Student: A phenylalanine sits on a loop of this target, a DUF3047 domain-containing protein from unclassified Candidatus Tectomicrobia. How does the nanobody meet it? Here are the sequences, each numbered sequentially, with no antibody numbering scheme.

Target: MKVVSENGEAVLRLRSDKAAVSVYREIKLNLAHHPVLTWKWKVTKLPKDGDARVMNLDDQAAGLYVIFPRFPSFVNSQLIGYIWDSNVPEGTVIQSKKNPLVHYVVVRSGGGSMSKWITEERNVLEDYRRVFGQDPPDVGGISVMIDTDDTRAEAESYFARIEFSRTGQANLQPPPNRFVKFQQPELVLPK

Starting nanobody: QVQLVESGGGLVQVGGSLRLSCVVSGSISSLLFMGWYRQAPGKRREMVADILINGKSDYAGSVKGRFTISRDNAKKTSYLQMNNVKPEDTGVYYCRLINPRDYWGQGTQVTVSS

Here is the predicted structure of the unmutated complex.
């Protein structure tokens, strides 16, 4: 994992060769105020046989995880994983067989948009309600991940501009957008 | 090929001490969350202790004040220091890693004898 510069913008590069790599940031965010998560990602290598539906093929070139802490610890947390899968159709929502705390939302699939920066937008409040049937607690963490440990492949992906925002126009002053940075430990976002 | 290998299990007398180690091997470059679970005969697997990458830890009530979890990120290792052990601590101890993937070790037996 490495922070690199592209066109004057700091972006996070993830590479994996038969491994798993993740970066975690602790945050506290009220989805009633900032329900919309946007990010940019680019995949330059997919794990060819990756398939989140199959226990021993559960690898992704890119995943963005929203973590909802369930006290007493993150061991009991709920996770929504927004993934770029190699083979699972876009729009599929599945519970991970390897980690039942994780529900995948397949946002991108396959190689049709590889090597391009793609901006994604998800209403995490609505996704949580759909997956869990109740209103969410605060978001407690964000993680990005690349995984080739099951298929024993190589993969490469990039992330940038991960932020939470409001969905609508209102006459009230909305809170500022919340950017999530993974560059340095001392670059913790305001709560 | 990520593997969690526990060691340090064995026989220990009531009131004694034992240190368990869990080494993460294979092609994995970062660790988010590590923990220890145990399973006594005829019981469900239960959490013992966990520790986040930032050092925040949590314990089951039955072991609080007696057990200490720690981690060495450079060695990809988690430790469980078990002090003042009781017969109720007998069981198979499993290492767990979450990253966001979920990995389990094979387990190591701890037997507390009087």
């Amino acid at each position: 994992m490495k922070v690199v510069s592209e066109n004057g913008e700091a972006v996070l590069r993830l590479r994996s060769d038969k491994a798993a790599v993740s970066v975690y940031r602790e945050i506290k965010l009220n989805l009633a105020h900032h329900p919309v998560l946007t990010w940019k990602w680019k995949v330059t290598k997919l794990p060819k046989d990756g398939d989140a539906r199959v226990m021993n093929l559960d690898d992704q070139a890119a995943g963005l995880y929203v973590i909802f802490p369930r006290f007493p610890s993150f061991v009991n947390s709920q996770l929504i994983g927004y993934i770029w899968d190699s083979n699972v159709p876009e729009g599929t929502v599945i519970q991970s067989k390897k980690n039942p705390l994780v529900h995948y939302v397949v946002v991108r699939s396959g190689g049709g948009s590889m090597s391009k920066w793609i901006t994604e937008e998800r209403n995490v409040l609505e996704d949580y309600r759909r997956v869990f049937g109740q209103d969410p607690p605060d978001v407690g963490g964000i993680s990005v991940m690349i995984d080739t440990d099951d298929t024993r492949a190589e993969a490469e992906s990039y992330f940038a501009r991960i932020e939470f925002s409001r969905t609508g126009q209102a006459n009230l002053q909305p809170p500022p957008n919340r950017f999530v940075k993974f560059q340095q430990p001392e670059l913790v976002l305001p709560k | 090929q990520v593997q969690l290998v526990e060691s340090g299990g064995g026989l220990v007398q009531v009131g004694g001490s034992l240190r368990l180690s869990c080494v993460v091997s294979g092609s994995i470059s970062s660790l988010l969350f590590m923990g220890w679970y145990r399973q006594a005969p005829g019981k469900r697997r239960e959490m013992v202790a966990d520790i986040l990458i930032n050092g925040k830890s949590d314990y089951a009530g039955s072991v609080k004040g007696r057990f200490t979890i720690s981690r060495d990120n450079a060695k990809k290792t988690s430790y469980l220091q078990m002090n003042n052990v009781k017969p109720e601590d007998t069981g198979v101890y499993y290492c767990r890693l979450i990253n966001p993937r979920d990995y389990w070790g094979q387990g190591t037996q701890v037997t507390v004898s009087s």

Tutor: That is the target's Phe74, which lies against binder Phe33 and Leu52. Elsewhere, CDR1 runs along the target strand containing Ser22 and Tyr24, and CDR3 reaches a cluster of aspartates. Every structure and outcome here is computed, with no experiment behind it. Each mutant is compared with the baseline, the best design so far.

Student: What happens with Phe33Val in CDR1 and Arg101Ile in CDR3?

Tutor: Predicted affinity decreases sharply, and no reliable binding mode emerges. Binder Arg101 forms salt bridges with target Asp59, Asp147 and Asp150, which isoleucine cannot make. Valine also has less reach toward target Phe74 than the ring it replaces. Either loss could be responsible.

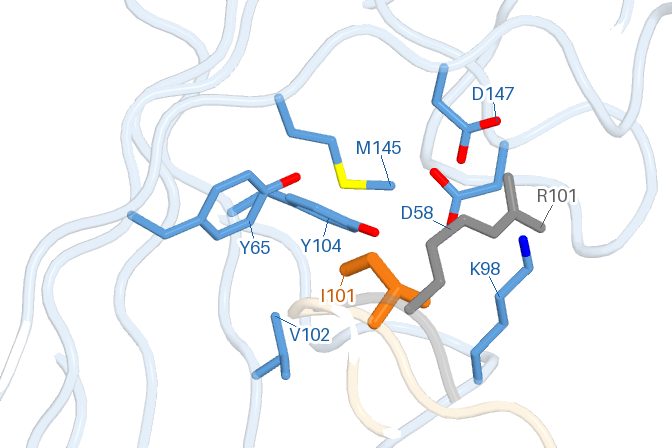
Arg101Ile near target Lys98, Met145 and Asp147, with the old side chain gray, the new one orange and target residues blue. In every panel, a dashed line is a polar contact in that particular model; the text counts only contacts that most of the models share.

Student: And Arg96Trp with Arg101Asn, both in CDR3?

Tutor: The calculation strongly disfavors them and leaves the placement uncertain. Binder Arg96 has no lasting target contact at this stage. Asparagine at 101 is polar but short and neutral, so lost charge pairing is again a plausible cause, though the bulky tryptophan may contribute.

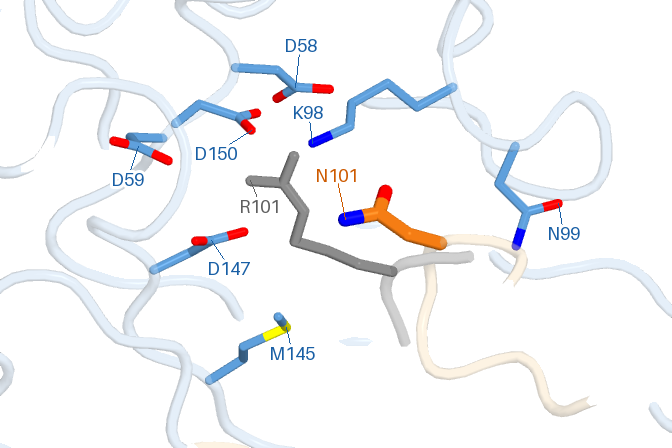
Arg101Asn with target Asp59, Asp147 and Asp150.

Student: How about Leu32Phe in CDR1 with Tyr103Thr in CDR3?

Tutor: This mutant is disfavored by the calculation, with no dependable pose. Binder Leu32 rests against target Tyr24, while binder Tyr103 only grazes target Ala20 and Asp149. A rigid ring may fit poorly at 32, but the effects cannot be separated.

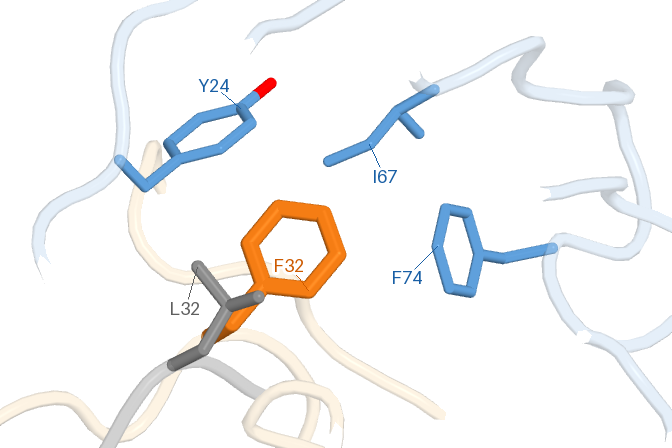
Leu32Phe beside target Tyr24, Ile67 and Phe74.

Student: What do Ser29Asp in CDR1 and Asp58Ile in CDR2 do?

Tutor: They bring a large decrease in predicted affinity, and the docking becomes unreliable. Binder Ser29 shares a backbone hydrogen bond with target Ala20, and binder Asp58 just brushes target Pro72 and Ser73. Aspartate could keep that backbone bond, so these contacts don't explain the result.

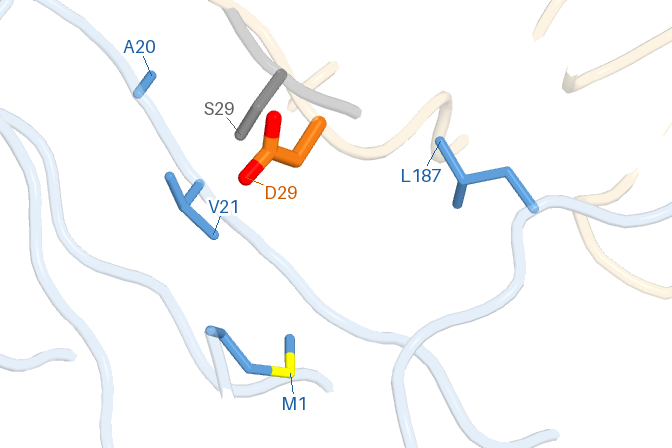
Ser29Asp near target Ala20, Val21 and Leu187.

Student: Suppose CDR1 takes Ser27Pro and Phe33Thr.

Tutor: The pair is heavily disfavored by the calculation, which settles on no clear complex. Binder Ser27 touches target Ala19 and hydrogen-bonds backbone to backbone with Ala20. Proline restricts the backbone and lacks an amide hydrogen, so it may disturb that pairing. Threonine at 33 meanwhile removes the ring that meets target Phe74.

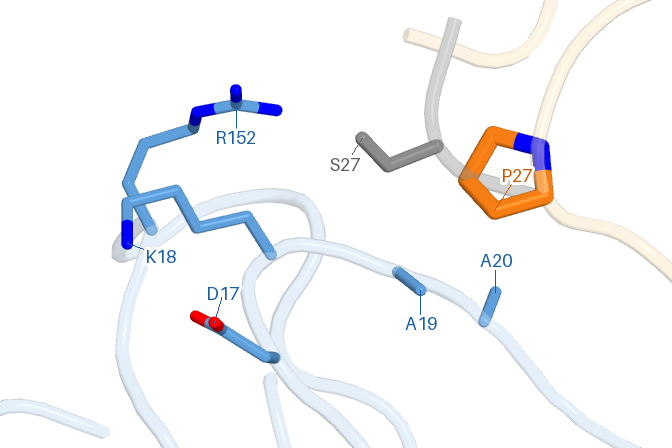
Ser27Pro beside target Ala19 and Ala20.

Student: What about Ser30Asp in CDR1 with Pro100Ile in CDR3?

Tutor: Predicted affinity is essentially unchanged. Binder Ser30 hydrogen-bonds to the backbone of target Ser22, whereas aspartate bonds to Ser22 and the backbone of Val23 and Tyr24. Ile100 keeps proline's contacts with target Tyr65, Met145 and Asn99 but loses Leu79. Gains and losses may cancel, and the starting design remains the baseline.

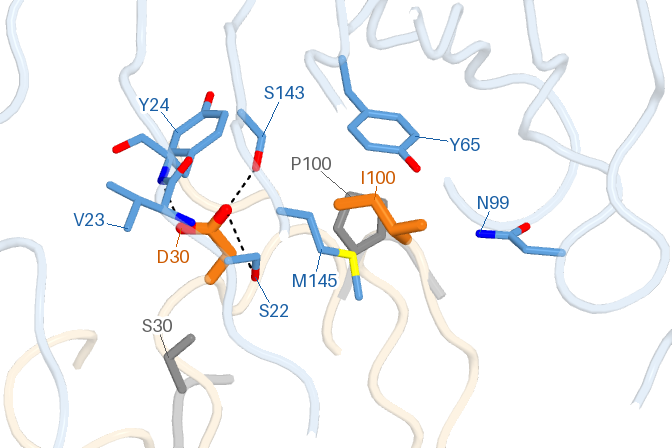
Pro100Ile and Ser30Asp with target Ser22, Tyr24, Tyr65 and Met145.

Student: And Ile98Met alone, in CDR3?

Tutor: Predicted affinity increases greatly. Isoleucine hardly reaches target Asn99, while methionine lies against target Phe74, Asn99 and Leu101. Its longer, flexible side chain probably fills space that the branched one cannot. The nanobody also repositions: its Phe33 gains target Pro69 and Ser73, and its Ser30 gains Val23, although its Asp102 leaves Asn99. Met98 enters the baseline.

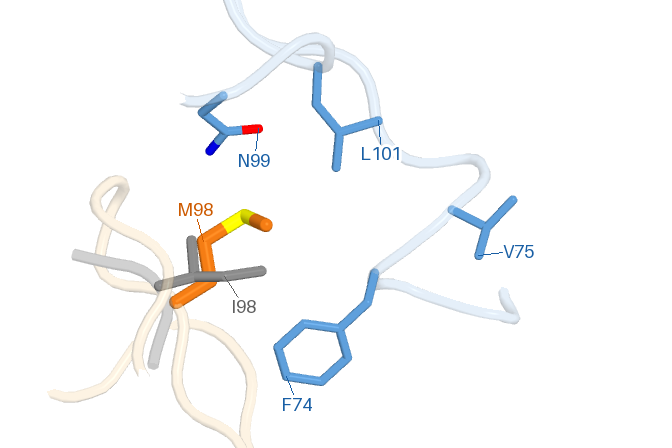
Ile98Met among target Phe74, Asn99 and Leu101.

Student: From there, what do Ser29Gly and Gly35Lys do in CDR1?

Tutor: They are strongly disfavored by the calculation, and the pose is uncertain. In the new baseline, binder Ser29 hydrogen-bonds to the backbone of target Ser22, and binder Gly35 sits at the fringe of Phe74. Glycine removes the hydroxyl, while lysine may crowd a charge against the target's ring.

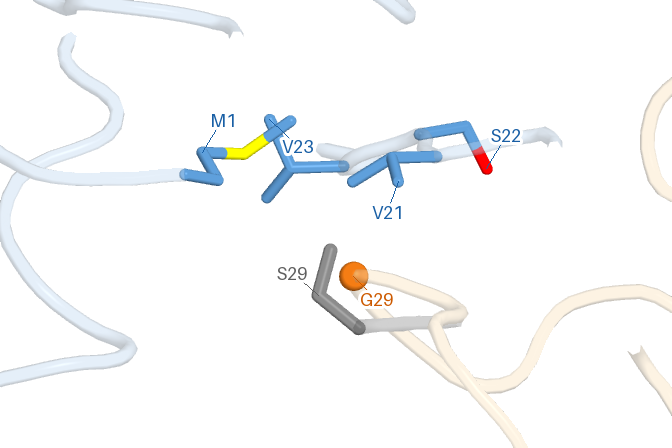
Ser29Gly, overlaid on the baseline pose, near target Val21 and Ser22.

Student: What about Arg96Pro by itself?

Tutor: Predicted affinity decreases steeply, with no trustworthy complex to inspect. Binder Arg96 now leans on target Phe74. In this baseline, proline may give up that contact or alter how CDR3 leaves the framework.

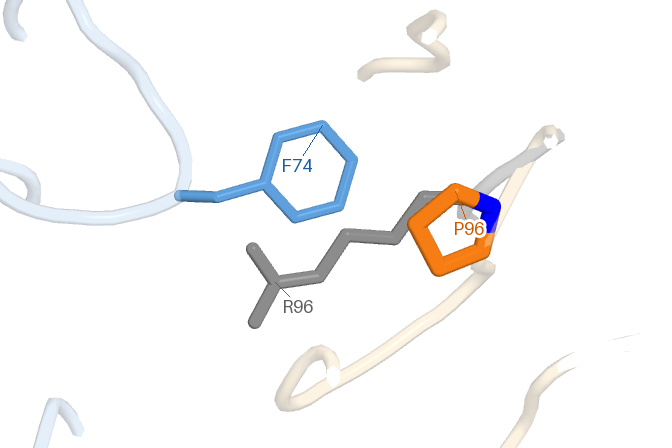
Arg96Pro, overlaid on the baseline pose, beside target Phe74.

Student: How does Ser29Thr fare with Leu97Asp in CDR3?

Tutor: The calculation disfavors it by a wide margin. Thr29 loses serine's hydrogen bond and only skims target Ala20 and Ser22. Asp97 loses leucine's faint contact with target Phe74. The pose moves, bringing binder Leu32 and Leu52 onto Phe74 but taking binder Phe33 off target Pro69, Ser73 and Ser77. That looks like a poor exchange.

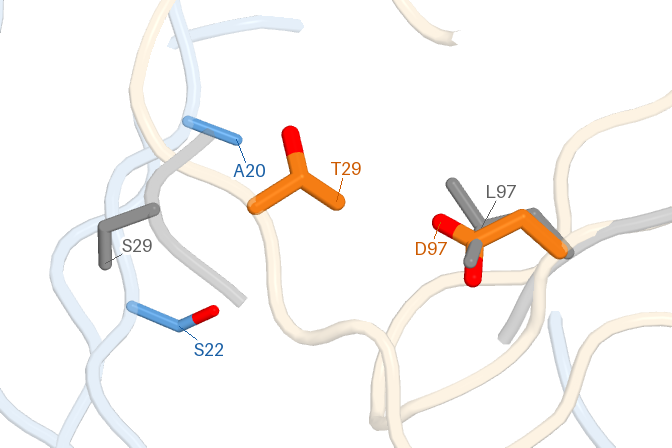
Ser29Thr and Leu97Asp, with the old binder overlaid on the new pose, and target Ala20 and Ser22.

Student: And Arg96Asp with Asp102Asn, both in CDR3?

Tutor: There is a large decrease in predicted affinity, and no convincing pose. Binder Arg96 contacts target Phe74, which binder Asp102 scarcely reaches. A short, negative side chain at 96 is probably a poor neighbor for an aromatic face, though the asparagine cannot be ruled out.

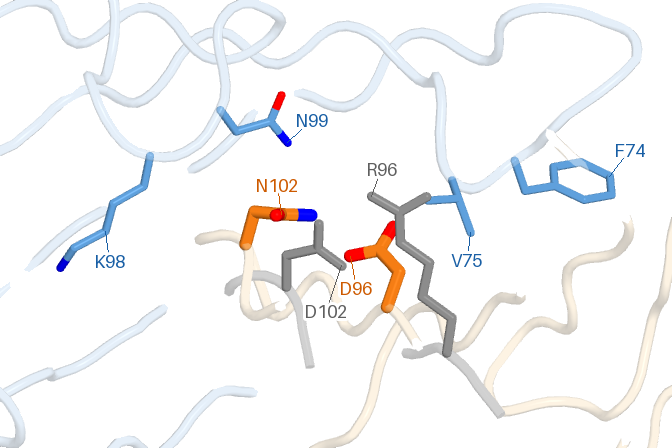
Asp102Asn and Arg96Asp near target Phe74, Lys98 and Asn99.

Student: What comes of Ser30Ile with Asp102Leu?

Tutor: This mutant is favored by the calculation. Ile30 trades serine's hydrogen bonds to the target backbone for close contact with Ser22 and Tyr24. Leu102 settles against target Phe74 and Asn99, where aspartate made little contact, although binder Met98 loses target Leu101. Covering the ring with a nonpolar side chain plausibly helps, but neither change can be credited alone. Both join the baseline.

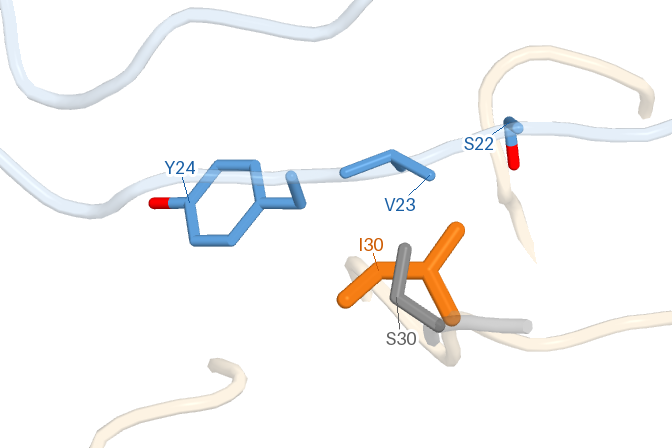
Ser30Ile along target Ser22, Val23 and Tyr24.

Student: What does Arg96Val do on that baseline?

Tutor: Predicted affinity decreases a great deal. Valine fails to keep arginine's contact with target Phe74, and the nanobody shifts. Binder Tyr37 gains target Val75, and binder Asp50 and Leu52 make new contacts with Phe74. However, binder Leu32 loses target Ile67, and binder Phe33 loses Pro69 and Ser73. Being nonpolar is evidently not enough here.

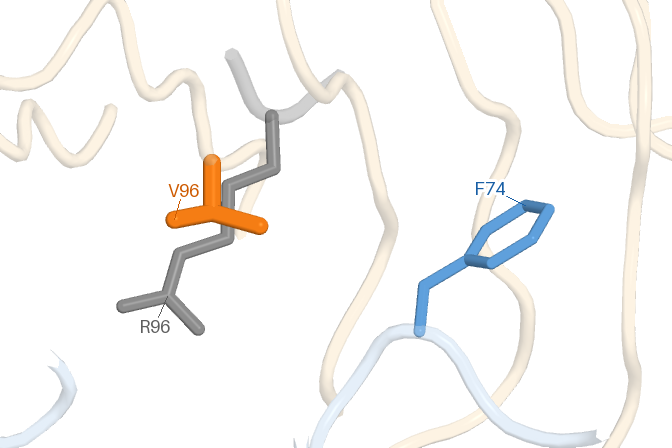
Arg96Val beside target Phe74.

Student: And Asp50Trp in CDR2?

Tutor: The calculation strongly disfavors it. Binder Asp50 fits against target Phe71, Ser73 and Phe74 and hydrogen-bonds to Ser73, including its backbone. Tryptophan touches Pro72, Ser73 and Phe74 but loses those bonds. Binder Ile30, Leu32 and Phe33 also shed contacts, despite gains at Ser27 and Leu52. This spot seems to suit a small polar group better than a big ring.

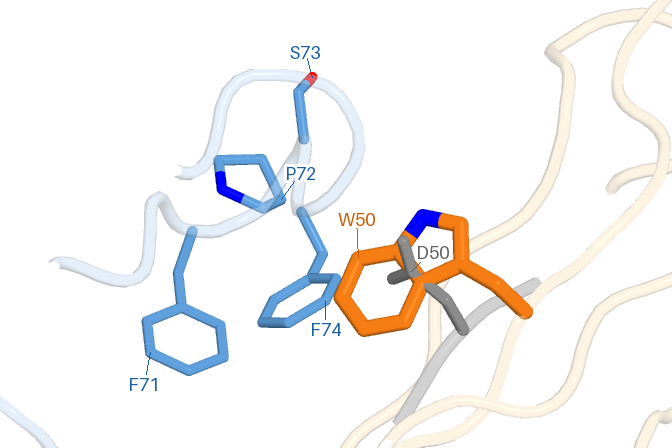
Asp50Trp against target Phe71, Pro72, Ser73 and Phe74.

Student: What about Leu32Trp with Leu97Pro?

Tutor: Predicted affinity decreases markedly, and the binding mode is unresolved. Binder Leu32 lies against target Tyr24 and Ile67, while binder Leu97 is marginal to Phe74. Tryptophan may be too large, in keeping with the Leu32Phe mutant, or proline may distort CDR3.

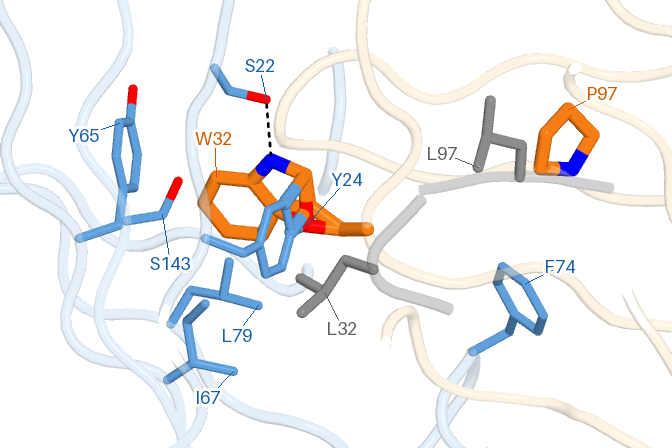
Leu32Trp and Leu97Pro with target Tyr24, Ile67 and Phe74.

Student: How does Ser29His do alone?

Tutor: The calculation rates it about level with the baseline, so serine stays. Histidine gives up the hydrogen bond to the backbone of target Ser22 and rests against target Val21 and Pro185 instead. That bond therefore appears replaceable, and its loss alone is unlikely to explain the earlier mutants at 29.

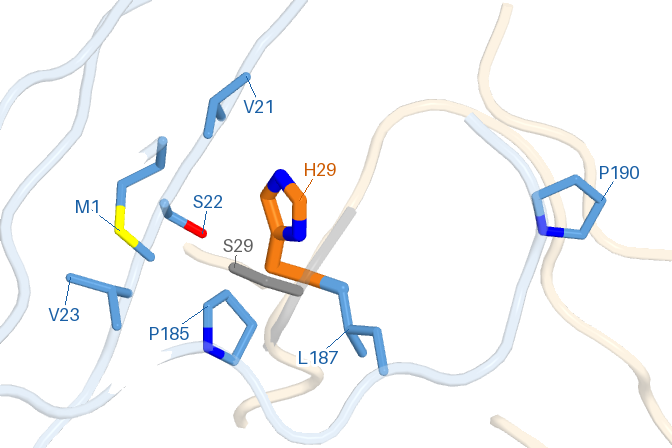
Ser29His near target Val21, Ser22 and Pro185.

Student: And Leu31Met in CDR1 together with Arg96Pro?

Tutor: Predicted affinity increases, and both changes are carried forward. Neither leucine nor methionine at 31 holds a target contact. Pro96 meets target Phe74, as arginine does. Binder Asp50 loses a hydrogen bond to target Ser73 and its contact with Phe74, and binder Leu52 loses Pro69, so the contacts don't account for the gain. Arg96Pro alone is disfavored on the earlier baseline, which suggests that it depends on Met31, Ile30 or Leu102 being present.

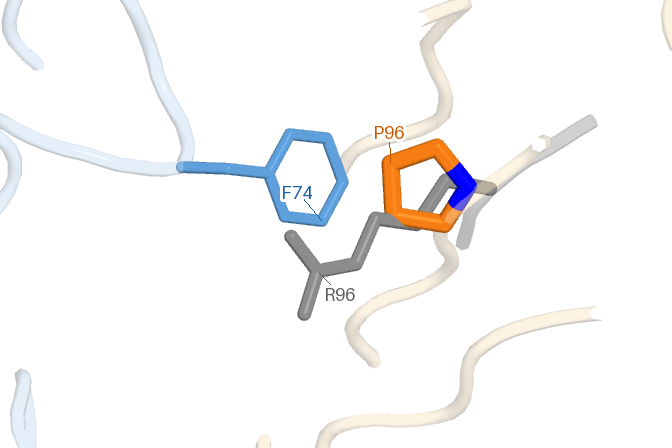
Arg96Pro next to target Phe74.

Student: What happens with Ile53Arg in CDR2 and Met98Phe in CDR3?

Tutor: They are strongly disfavored by the calculation. Binder Ile53 sits against target Tyr24 and Val188, whereas arginine keeps only a glancing contact with Tyr24. Phe98 retains methionine's contacts with target Phe74 and Leu79 and adds Asn99. The lost nonpolar contact at 53 is the more visible cost, but the stiffer ring at 98 may matter too.

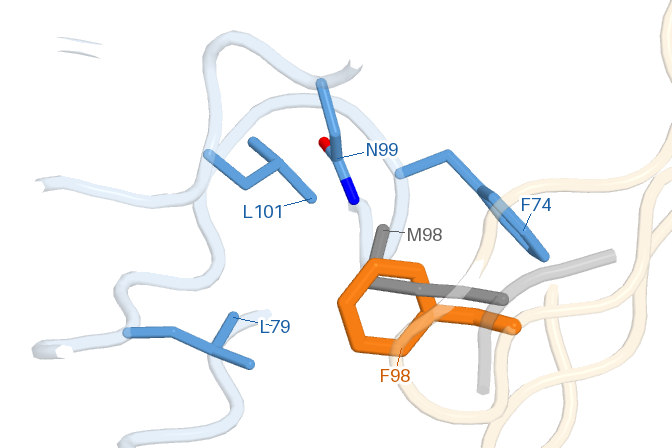
Met98Phe among target Phe74, Leu79 and Asn99.

Student: Which design comes out best overall?

Tutor: The one carrying Ser30Ile, Leu31Met, Arg96Pro, Ile98Met and Asp102Leu. Its predicted affinity is far above that of the start, and its interface is modelled with confidence.

Best nanobody: QVQLVESGGGLVQVGGSLRLSCVVSGSISIMLFMGWYRQAPGKRREMVADILINGKSDYAGSVKGRFTISRDNAKKTSYLQMNNVKPEDTGVYYCPLMNPRLYWGQGTQVTVSS

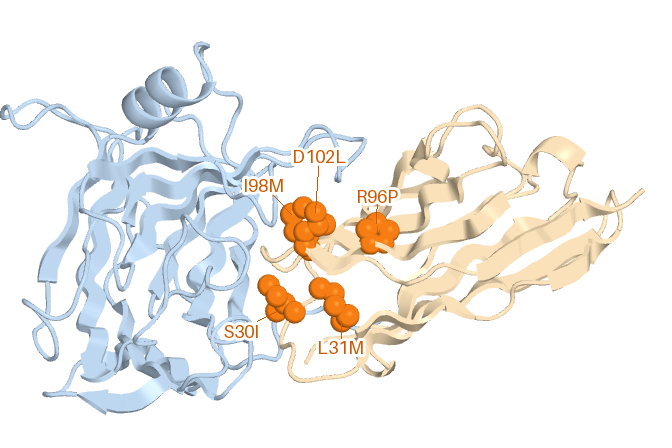
The whole final complex, with the target pale blue, the binder pale orange and side chains that differ from the start as orange spheres.

Student: So what does this target want from a binder?

Tutor: The predictions favor surrounding target Phe74 with nonpolar side chains, here binder Phe33, Tyr37, Pro96, Met98 and Leu102. Flexible methionine at 98 has the clearest support, while proline at 96 is favored only in the later sequence context. Along the target's strand, they favor medium-sized aliphatic residues: binder Ile30 against Ser22 and Val23, and binder Leu32 and Ile53 against Tyr24. Binder Pro100 covers target Tyr65, Leu79 and Met145.

The polar partners to keep are binder Asp50 at target Ser73, binder Asn54 at Glu26, and binder Arg101 among Asp59, Asp147, Asp149 and Asp150, although Asn54 is never varied and Arg101 never alone.

The calculation argues directly against tryptophan at binder position 50 and valine at 96. From paired changes, and so less firmly, it argues against aromatic rings at 32, small residues at 33, neutral residues at 101, and new charges at 35, 53 or 97.